The starting design was a 78-residue minibinder against holo-[acyl-carrier-protein] synthase from a Marinimicrobia bacterium.

Target: MISVGTDIVKVSRIKKLLNNERFIHRVYSKKEIDYCLSRPYPELSFSGKFAGKEAVKKALYSSGRIKYIPTFKSIQILNKKDFSPFVEIDITGFYQNIVFYISVSHEKNYAIAFVHADIN

Starting binder: MSLDEFVDDLEAAVADSIGENFLRLPKSIADRYRPLFEKYGIRVRQDGDFYRVSGADKEYNPDDFLVILIILFASSNQ

Structure prediction before any mutation:
Amino acid sequence: MISVGTDIVKVSRIKKLLNNERFIHRVYSKKEIDYCLSRPYPELSFSGKFAGKEAVKKALYSSGRIKYIPTFKSIQILNKKDFSPFVEIDITGFYQNIVFYISVSHEKNYAIAFVHADIN
Amino acid sequence: MSLDEFVDDLEAAVADSIGENFLRLPKSIADRYRPLFEKYGIRVRQDGDFYRVSGADKEYNPDDFLVILIILFASSNQ
């Protein structure tokens, strides 16, 4: 079964919260934070990951197969050496053979993510 | 009112609402933030001694709903 999700995020909404430890640590893993802070424009990377997390949630919800949608923090949007994103769900026992494909793009004011979930 | 005060008021409700798709707020807390909830279409329903607070179109687990409310609070400049 294939399910999709997309999300668009206004960068300014995320940017105003990046100095708030209670927001940042509730939404992002340490790996995600370290990556974003390493980037030339951290606010774009944080916003892209937020859009990615939302897109994953939407793909899982629209599948009709997932009762409990994982939290923002447990849905990790990580990066390969070439900076391309991938999804890792950080929950022990999270059902199942789900393969996620993700693309993230950002422009000065917005970040967008598209997720394709292959659910067996 | 500060973001830290907002989070302080709502964090106990997150703990008390584990496993639900809404936040259970005491009346005083629900009333304090009712203008914010009304502004963004957040559903508020009385349920005995507390109020159930949930998203308009989508239900969130309590931890994630707090994330959404934090974003809305910061956007509202309250």

All structures and binding effects here were inferred by computation, not observed.

The binder sat on two of its helices. From helix 3, V67, I68, I70 and I71 covered a hydrophobic patch including target L17, F23, F50 and F72. Acidic residues ringed it: helix 1's D4, D8 and E11 paired with target R22, E11 and D63 with target R26, and D64 with target K57.

## Trial 1: L3W, V7I, Y60R, L66S

With L3W, V7I, Y60R and L66S, predicted affinity was much lower. R60 formed a salt bridge with target E54 but approached the like-charged target K57, while S66 replaced packing on target R26 with a hydrogen bond. W3 shifted from target N20 to L17. I7 stayed against target R22, but binder D4 lost its hold there.

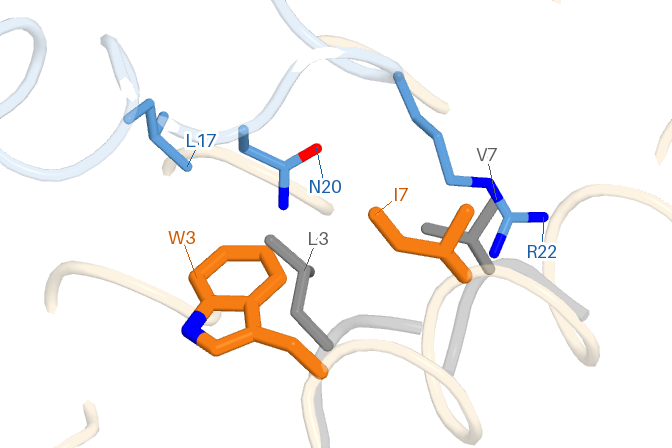
L3W and V7I near target L17, N20 and R22, with old side chains gray, new ones orange and target residues blue. Throughout, dashed lines are the polar contacts of just the one model drawn; the text counts only contacts that most of the models share.

## Trial 2: I71F

The modelled interface deteriorated sharply with I71F. The ring reached target I14 but gave up target F23 and F50, and binder V67 and I70 also lost packing. Phenylalanine probably fitted this recess less well than the compact, branched isoleucine.

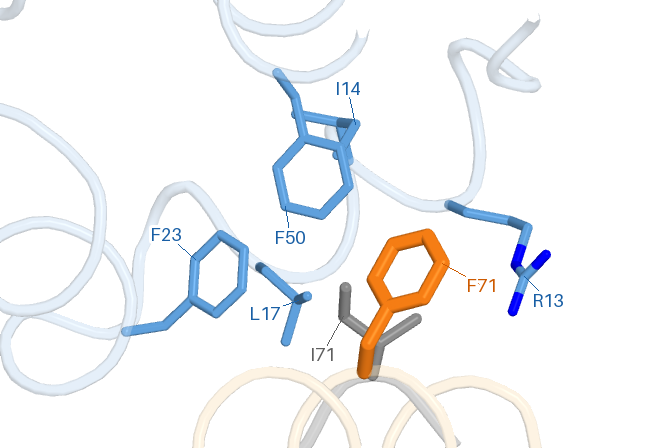
I71F among target R13, I14, L17, F23 and F50.

## Trial 3: L3N, L66W, V67F, A74R

L3N, L66W, V67F and A74R came out far behind in the prediction, with no reliable placement of the binder. Two large rings may have crowded the surface around target R26, and R74 put positive charge where alanine had touched target K16.

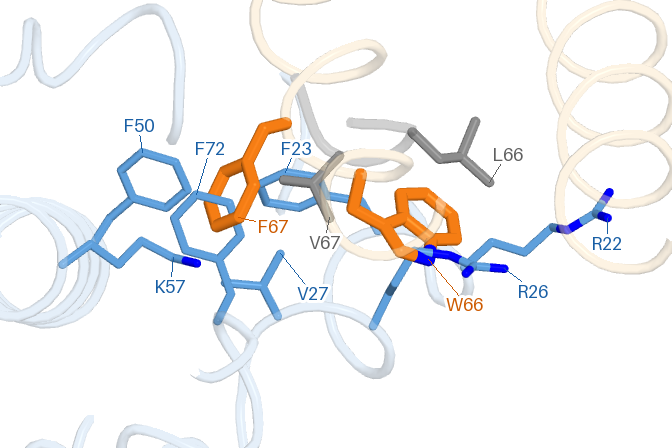
V67F and L66W overlaid on the earlier pose, near target R26, V27, F50 and F72.

## Trial 4: D4Q, V7E, D64W, S75E

Predicted affinity was far lower for D4Q, V7E, D64W and S75E, and the binding mode was uncertain. The edits removed the carboxylates facing target R22 and K57. D64 may have been especially hard to replace, since it also hydrogen-bonded to the backbone of target F72.

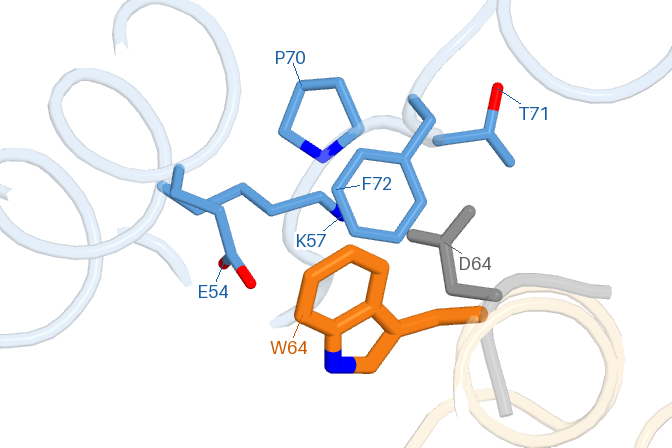
D64W overlaid on the earlier pose, beside target K57, T71 and F72.

## Trial 5: V67A

V67A improved the modelled interface and became the incumbent. Alanine lost valine's contacts with target V27 and F50, kept R26 and F72, and touched F23. The smaller side chain may have let helix 3 settle more comfortably; alanine also favors a helix more than valine does.

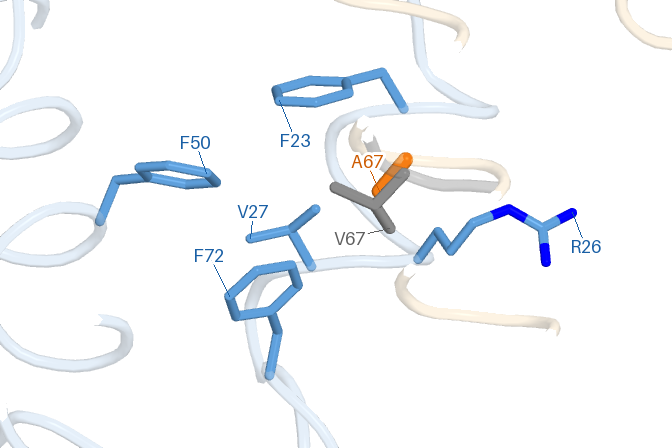
V67A with target F23, R26, V27, F50 and F72.

## Trial 6: K58R, Y60W, A67I, Q78G

K58R, Y60W, A67I and Q78G fell behind the incumbent in the prediction. Binder R58 preserved the salt bridge to target E54, but W60 lost tyrosine's hydrogen bond to it. G78 met target K16 through its backbone. I67 restored bulk against target V27, and binder D63 lost its salt bridge to target R26.

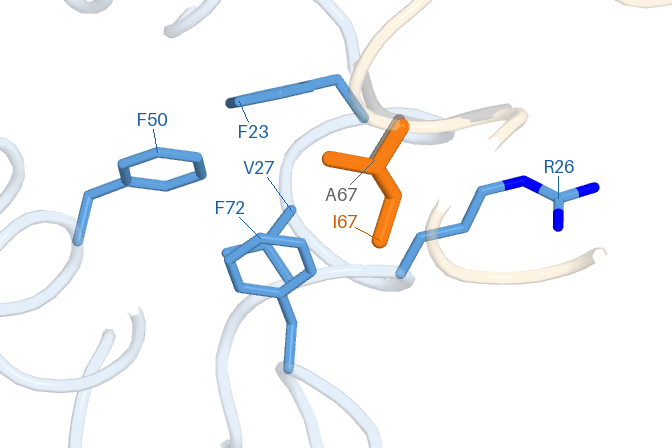
A67I with target F23, R26, V27, F50 and F72.

## Trial 7: L3F, D63R, D64Q, I68Y

For L3F, D63R, D64Q and I68Y, predicted affinity was much lower, and no trustworthy complex emerged. Charge was a plausible cause: D63R turned a partner of target R26 into a like charge, while D64Q neutralized the partner of target K57.

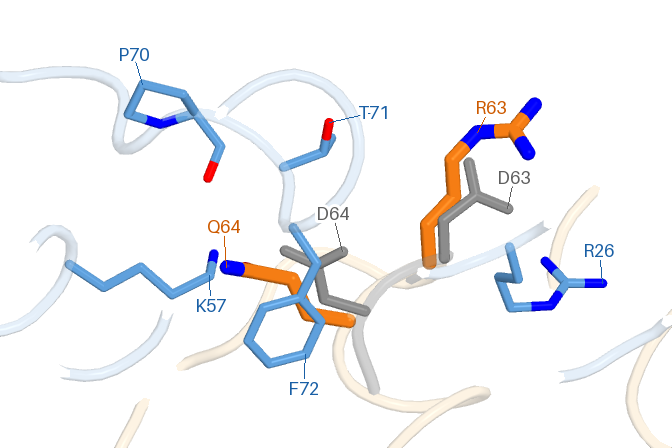
D64Q and D63R overlaid on the earlier pose, near target R26, K57 and F72.

## Trial 8: I71E

I71E alone came out far behind in the prediction, leaving the pose unresolved. Isoleucine had nestled against target L17, F23 and F50. Burying a carboxylate there would probably cost more than nearby target R13 could repay.

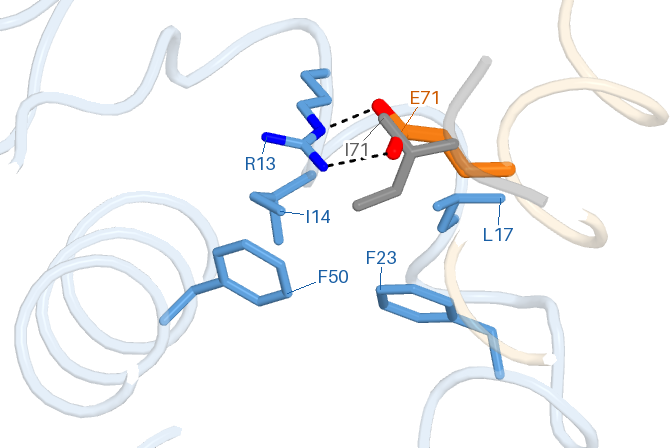
I71E among target R13, I14, L17, F23 and F50.

## Trial 9: V7I, P35A, K58L, E59P

Predicted affinity was higher with V7I, P35A, K58L and E59P, and all four were carried forward. Binder L58 traded a salt bridge with target E54 for packing on target K58 and Y61. P59 also met target Y61, and binder Y60 gained packing on target K57. I7 stayed on target R22, and A35 made no lasting contact. The loop's new nonpolar surface was the likeliest explanation, though no edit was isolated.

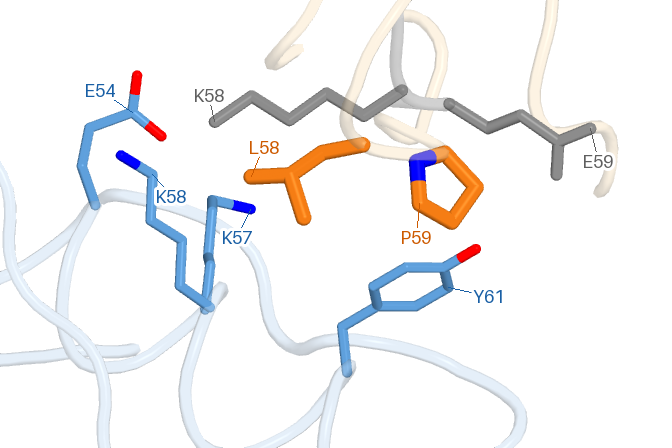
Binder K58L and E59P near target E54, K57, K58 and Y61.

## Trial 10: A67V, I68K, I71Y, A74R

The modelled interface deteriorated with A67V, I68K, I71Y and A74R. K68 exchanged packing on target F72 for a salt bridge with target E54. Y71 hydrogen-bonded to the backbone of target K10 but left target L17 and F23. R74 sat near the like-charged target K16, and V67 reversed an earlier gain. The new polar bonds apparently did not compensate.

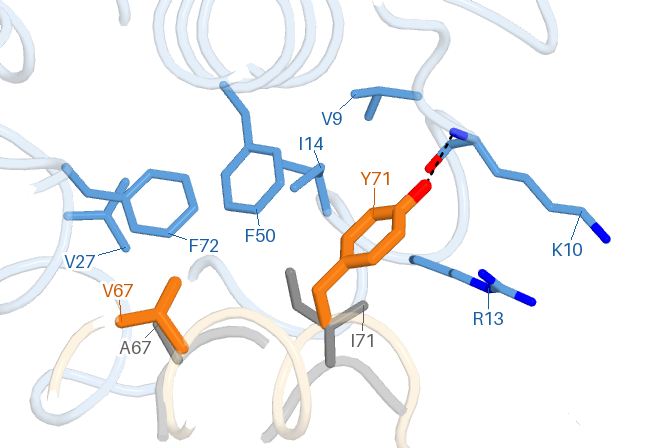
I71Y and A67V near target K10, R13, I14, V27, F50 and F72.

## Trial 11: E11D, N61E, A67K, I70G

E11D, N61E, A67K and I70G gave much lower predicted affinity and no dependable pose. The shorter D11 may not have spanned target R22 and R26. K67 put a charge between target R26 and F72, and G70 removed the side chain covering target L17 and F23.

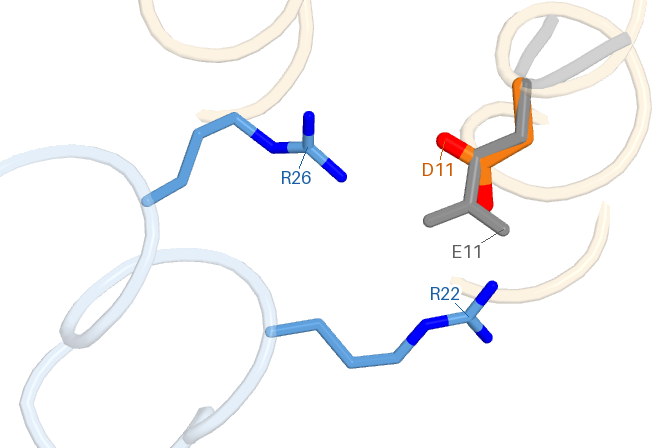
E11D overlaid on the earlier pose, beside target R22 and R26.

## Trial 12: D4G, I7A, E11K, N61H

The prediction put D4G, I7A, E11K and N61H far behind, without a convincing arrangement of the chains. Binder N61 had only grazed the target, so suspicion fell on helix 1, where the edits removed one acid, reversed another's charge and trimmed the packing, all opposite target R22.

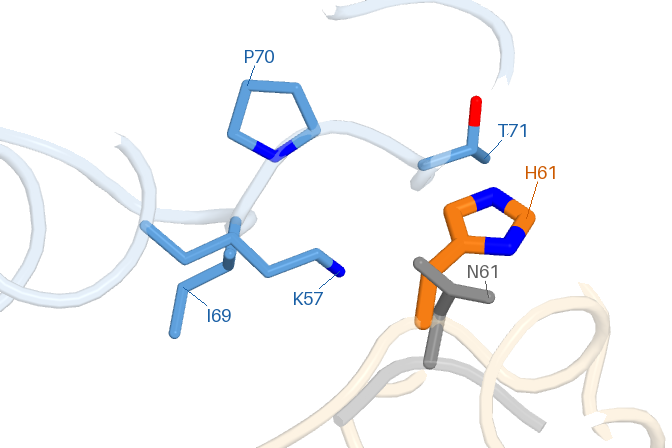
Binder N61H near target K57, I69, P70 and T71.

## Trial 13: S75E

S75E left predicted affinity essentially unchanged and was not kept. Serine had scarcely reached the target, whereas glutamate packed on target R13 and formed a salt bridge with it. An ion pair at the rim may earn little in competition with water.

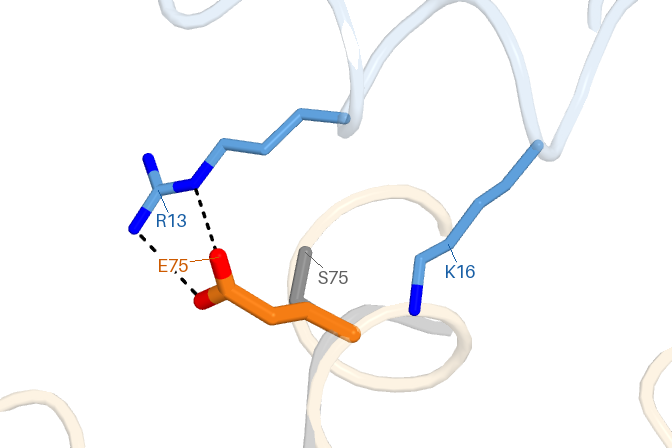
S75E beside target R13 and K16.

## Trial 14: L58F, P59Y, D63E, L66E

With L58F, P59Y, D63E and L66E, the modelled interface deteriorated greatly. F58 kept leucine's partners, but Y59 lost proline's contact with target Y61, and binder Y60 let go of target E54. The salt bridge to target R26 passed from binder position 63 to E66, at the expense of leucine's packing. Binder D4 also lost its salt bridge to target R22.

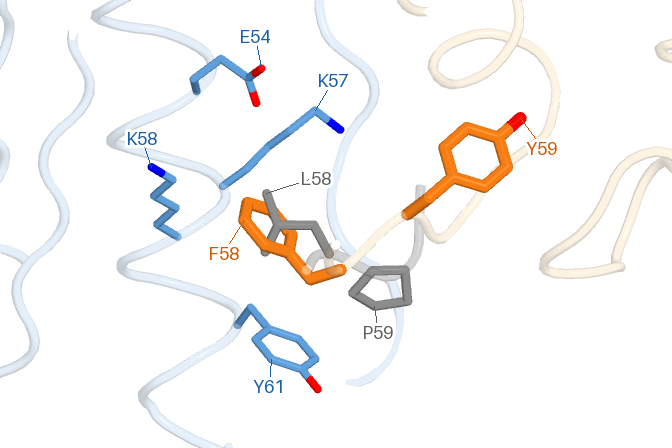
Binder L58F and P59Y near target E54, K57, K58 and Y61.

## Trial 15: D8Q, G19L, D64S, I68L

Predicted affinity was far lower after D8Q, G19L, D64S and I68L, and the binder's position was uncertain. The acids paired with target R22 and K57 were gone, while L68 changed the shape presented to target F72. Any of these could have contributed.

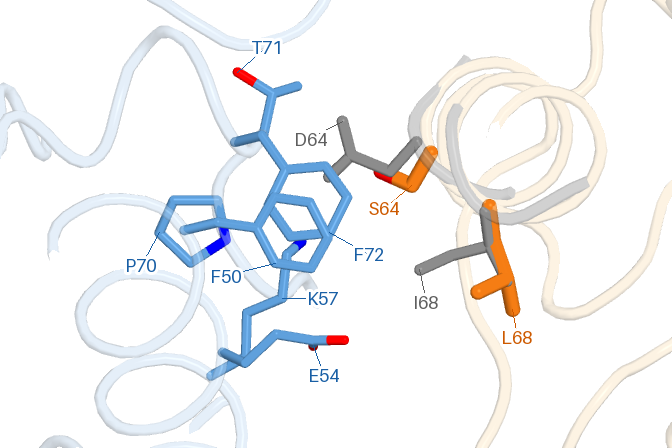
D64S and I68L overlaid on the earlier pose, near target K57, T71 and F72.

## Trial 16: G55H, F65L, L72Y, S75E

G55H, F65L, L72Y and S75E came out ahead in the prediction and made the new incumbent. E75 again paired with target R13, which Y72 only brushed, while H55 and L65 made no persistent target contact. Since S75E alone had been neutral, the contacts did not explain the gain.

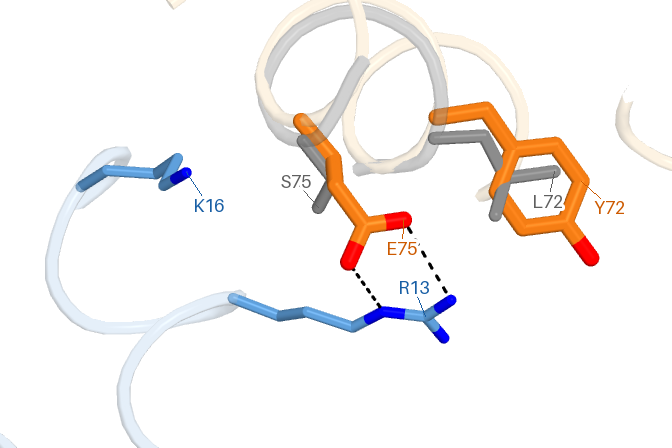
S75E and L72Y beside target R13 and K16.

## Trial 17: E11H, L66F, A67G, E75K

The modelled interface deteriorated severely with E11H, L66F, A67G and E75K, and no clear pose remained. H11 removed the acid shared by target R22 and R26, and K75 put positive charge where glutamate had met target R13. G67 lacked the methyl that had touched target F72 and may have loosened helix 3.

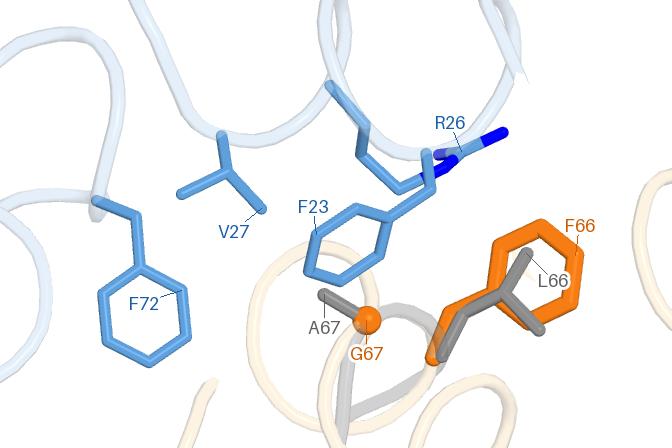
A67G and L66F overlaid on the earlier pose, near target F23, R26, V27 and F72.

## Trial 18: I70T

With I70T, predicted affinity was about the same, and the incumbent stayed. Threonine kept target F23 but lost target L17, which binder L3 picked up. That shift may have offset the smaller, more polar side chain.

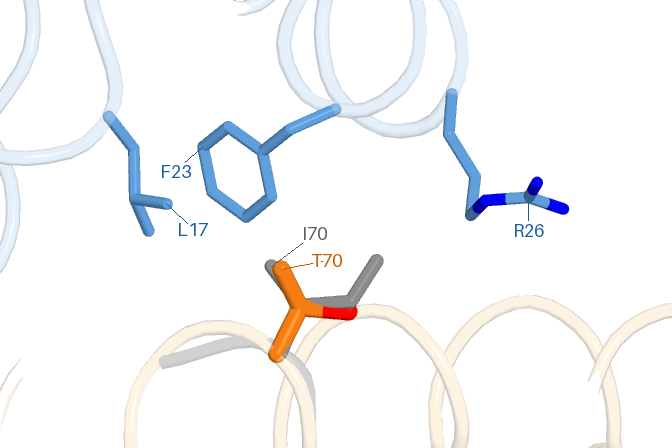
I70T with target L17, F23 and R26.

## What the target wants

The best design came from trial 16. It carried V7I, P35A, G55H, K58L, E59P, F65L, V67A, L72Y and S75E, and its confidently modelled complex was far ahead of the start in predicted affinity.

Final binder: MSLDEFIDDLEAAVADSIGENFLRLPKSIADRYRALFEKYGIRVRQDGDFYRVSHADLPYNPDDLLAILIIYFAESNQ

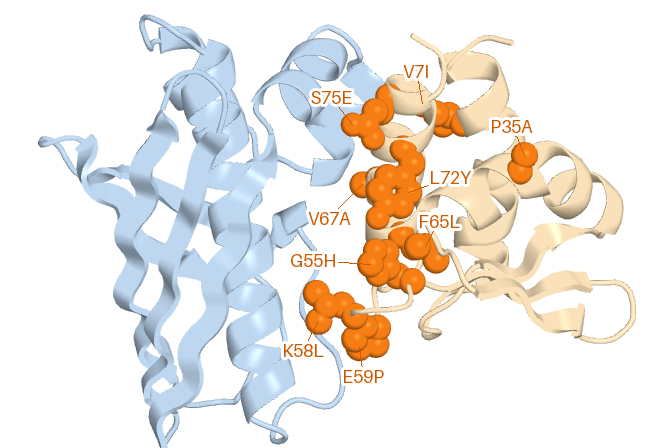
The final complex, with the target pale blue, the binder pale orange and side chains changed from the start as orange spheres.

The predictions favored a closely fitted hydrophobic center on binder helix 3. Isoleucine at 71 suited target L17, F23 and F50 far better than phenylalanine or glutamate, and alanine beat valine at 67. I68 covered target F72 and L66 lay against target R26, while position 70 tolerated threonine.

Around that center, the favored designs kept binder D4, D8 and E11 opposite target R22, E11 and D63 opposite target R26, and D64 opposite target K57. In the binder loop, L58 and P59 covered target Y61, and Y60 hydrogen-bonded to target E54. These preferences were less certain, because those positions changed only in groups.

The predictions argued for avoiding bulk at binder position 67, rings or charge at 71, loss of the acidic rim, and positive charges beside the target's arginines and lysines. An extra contact was not in itself a predicted gain.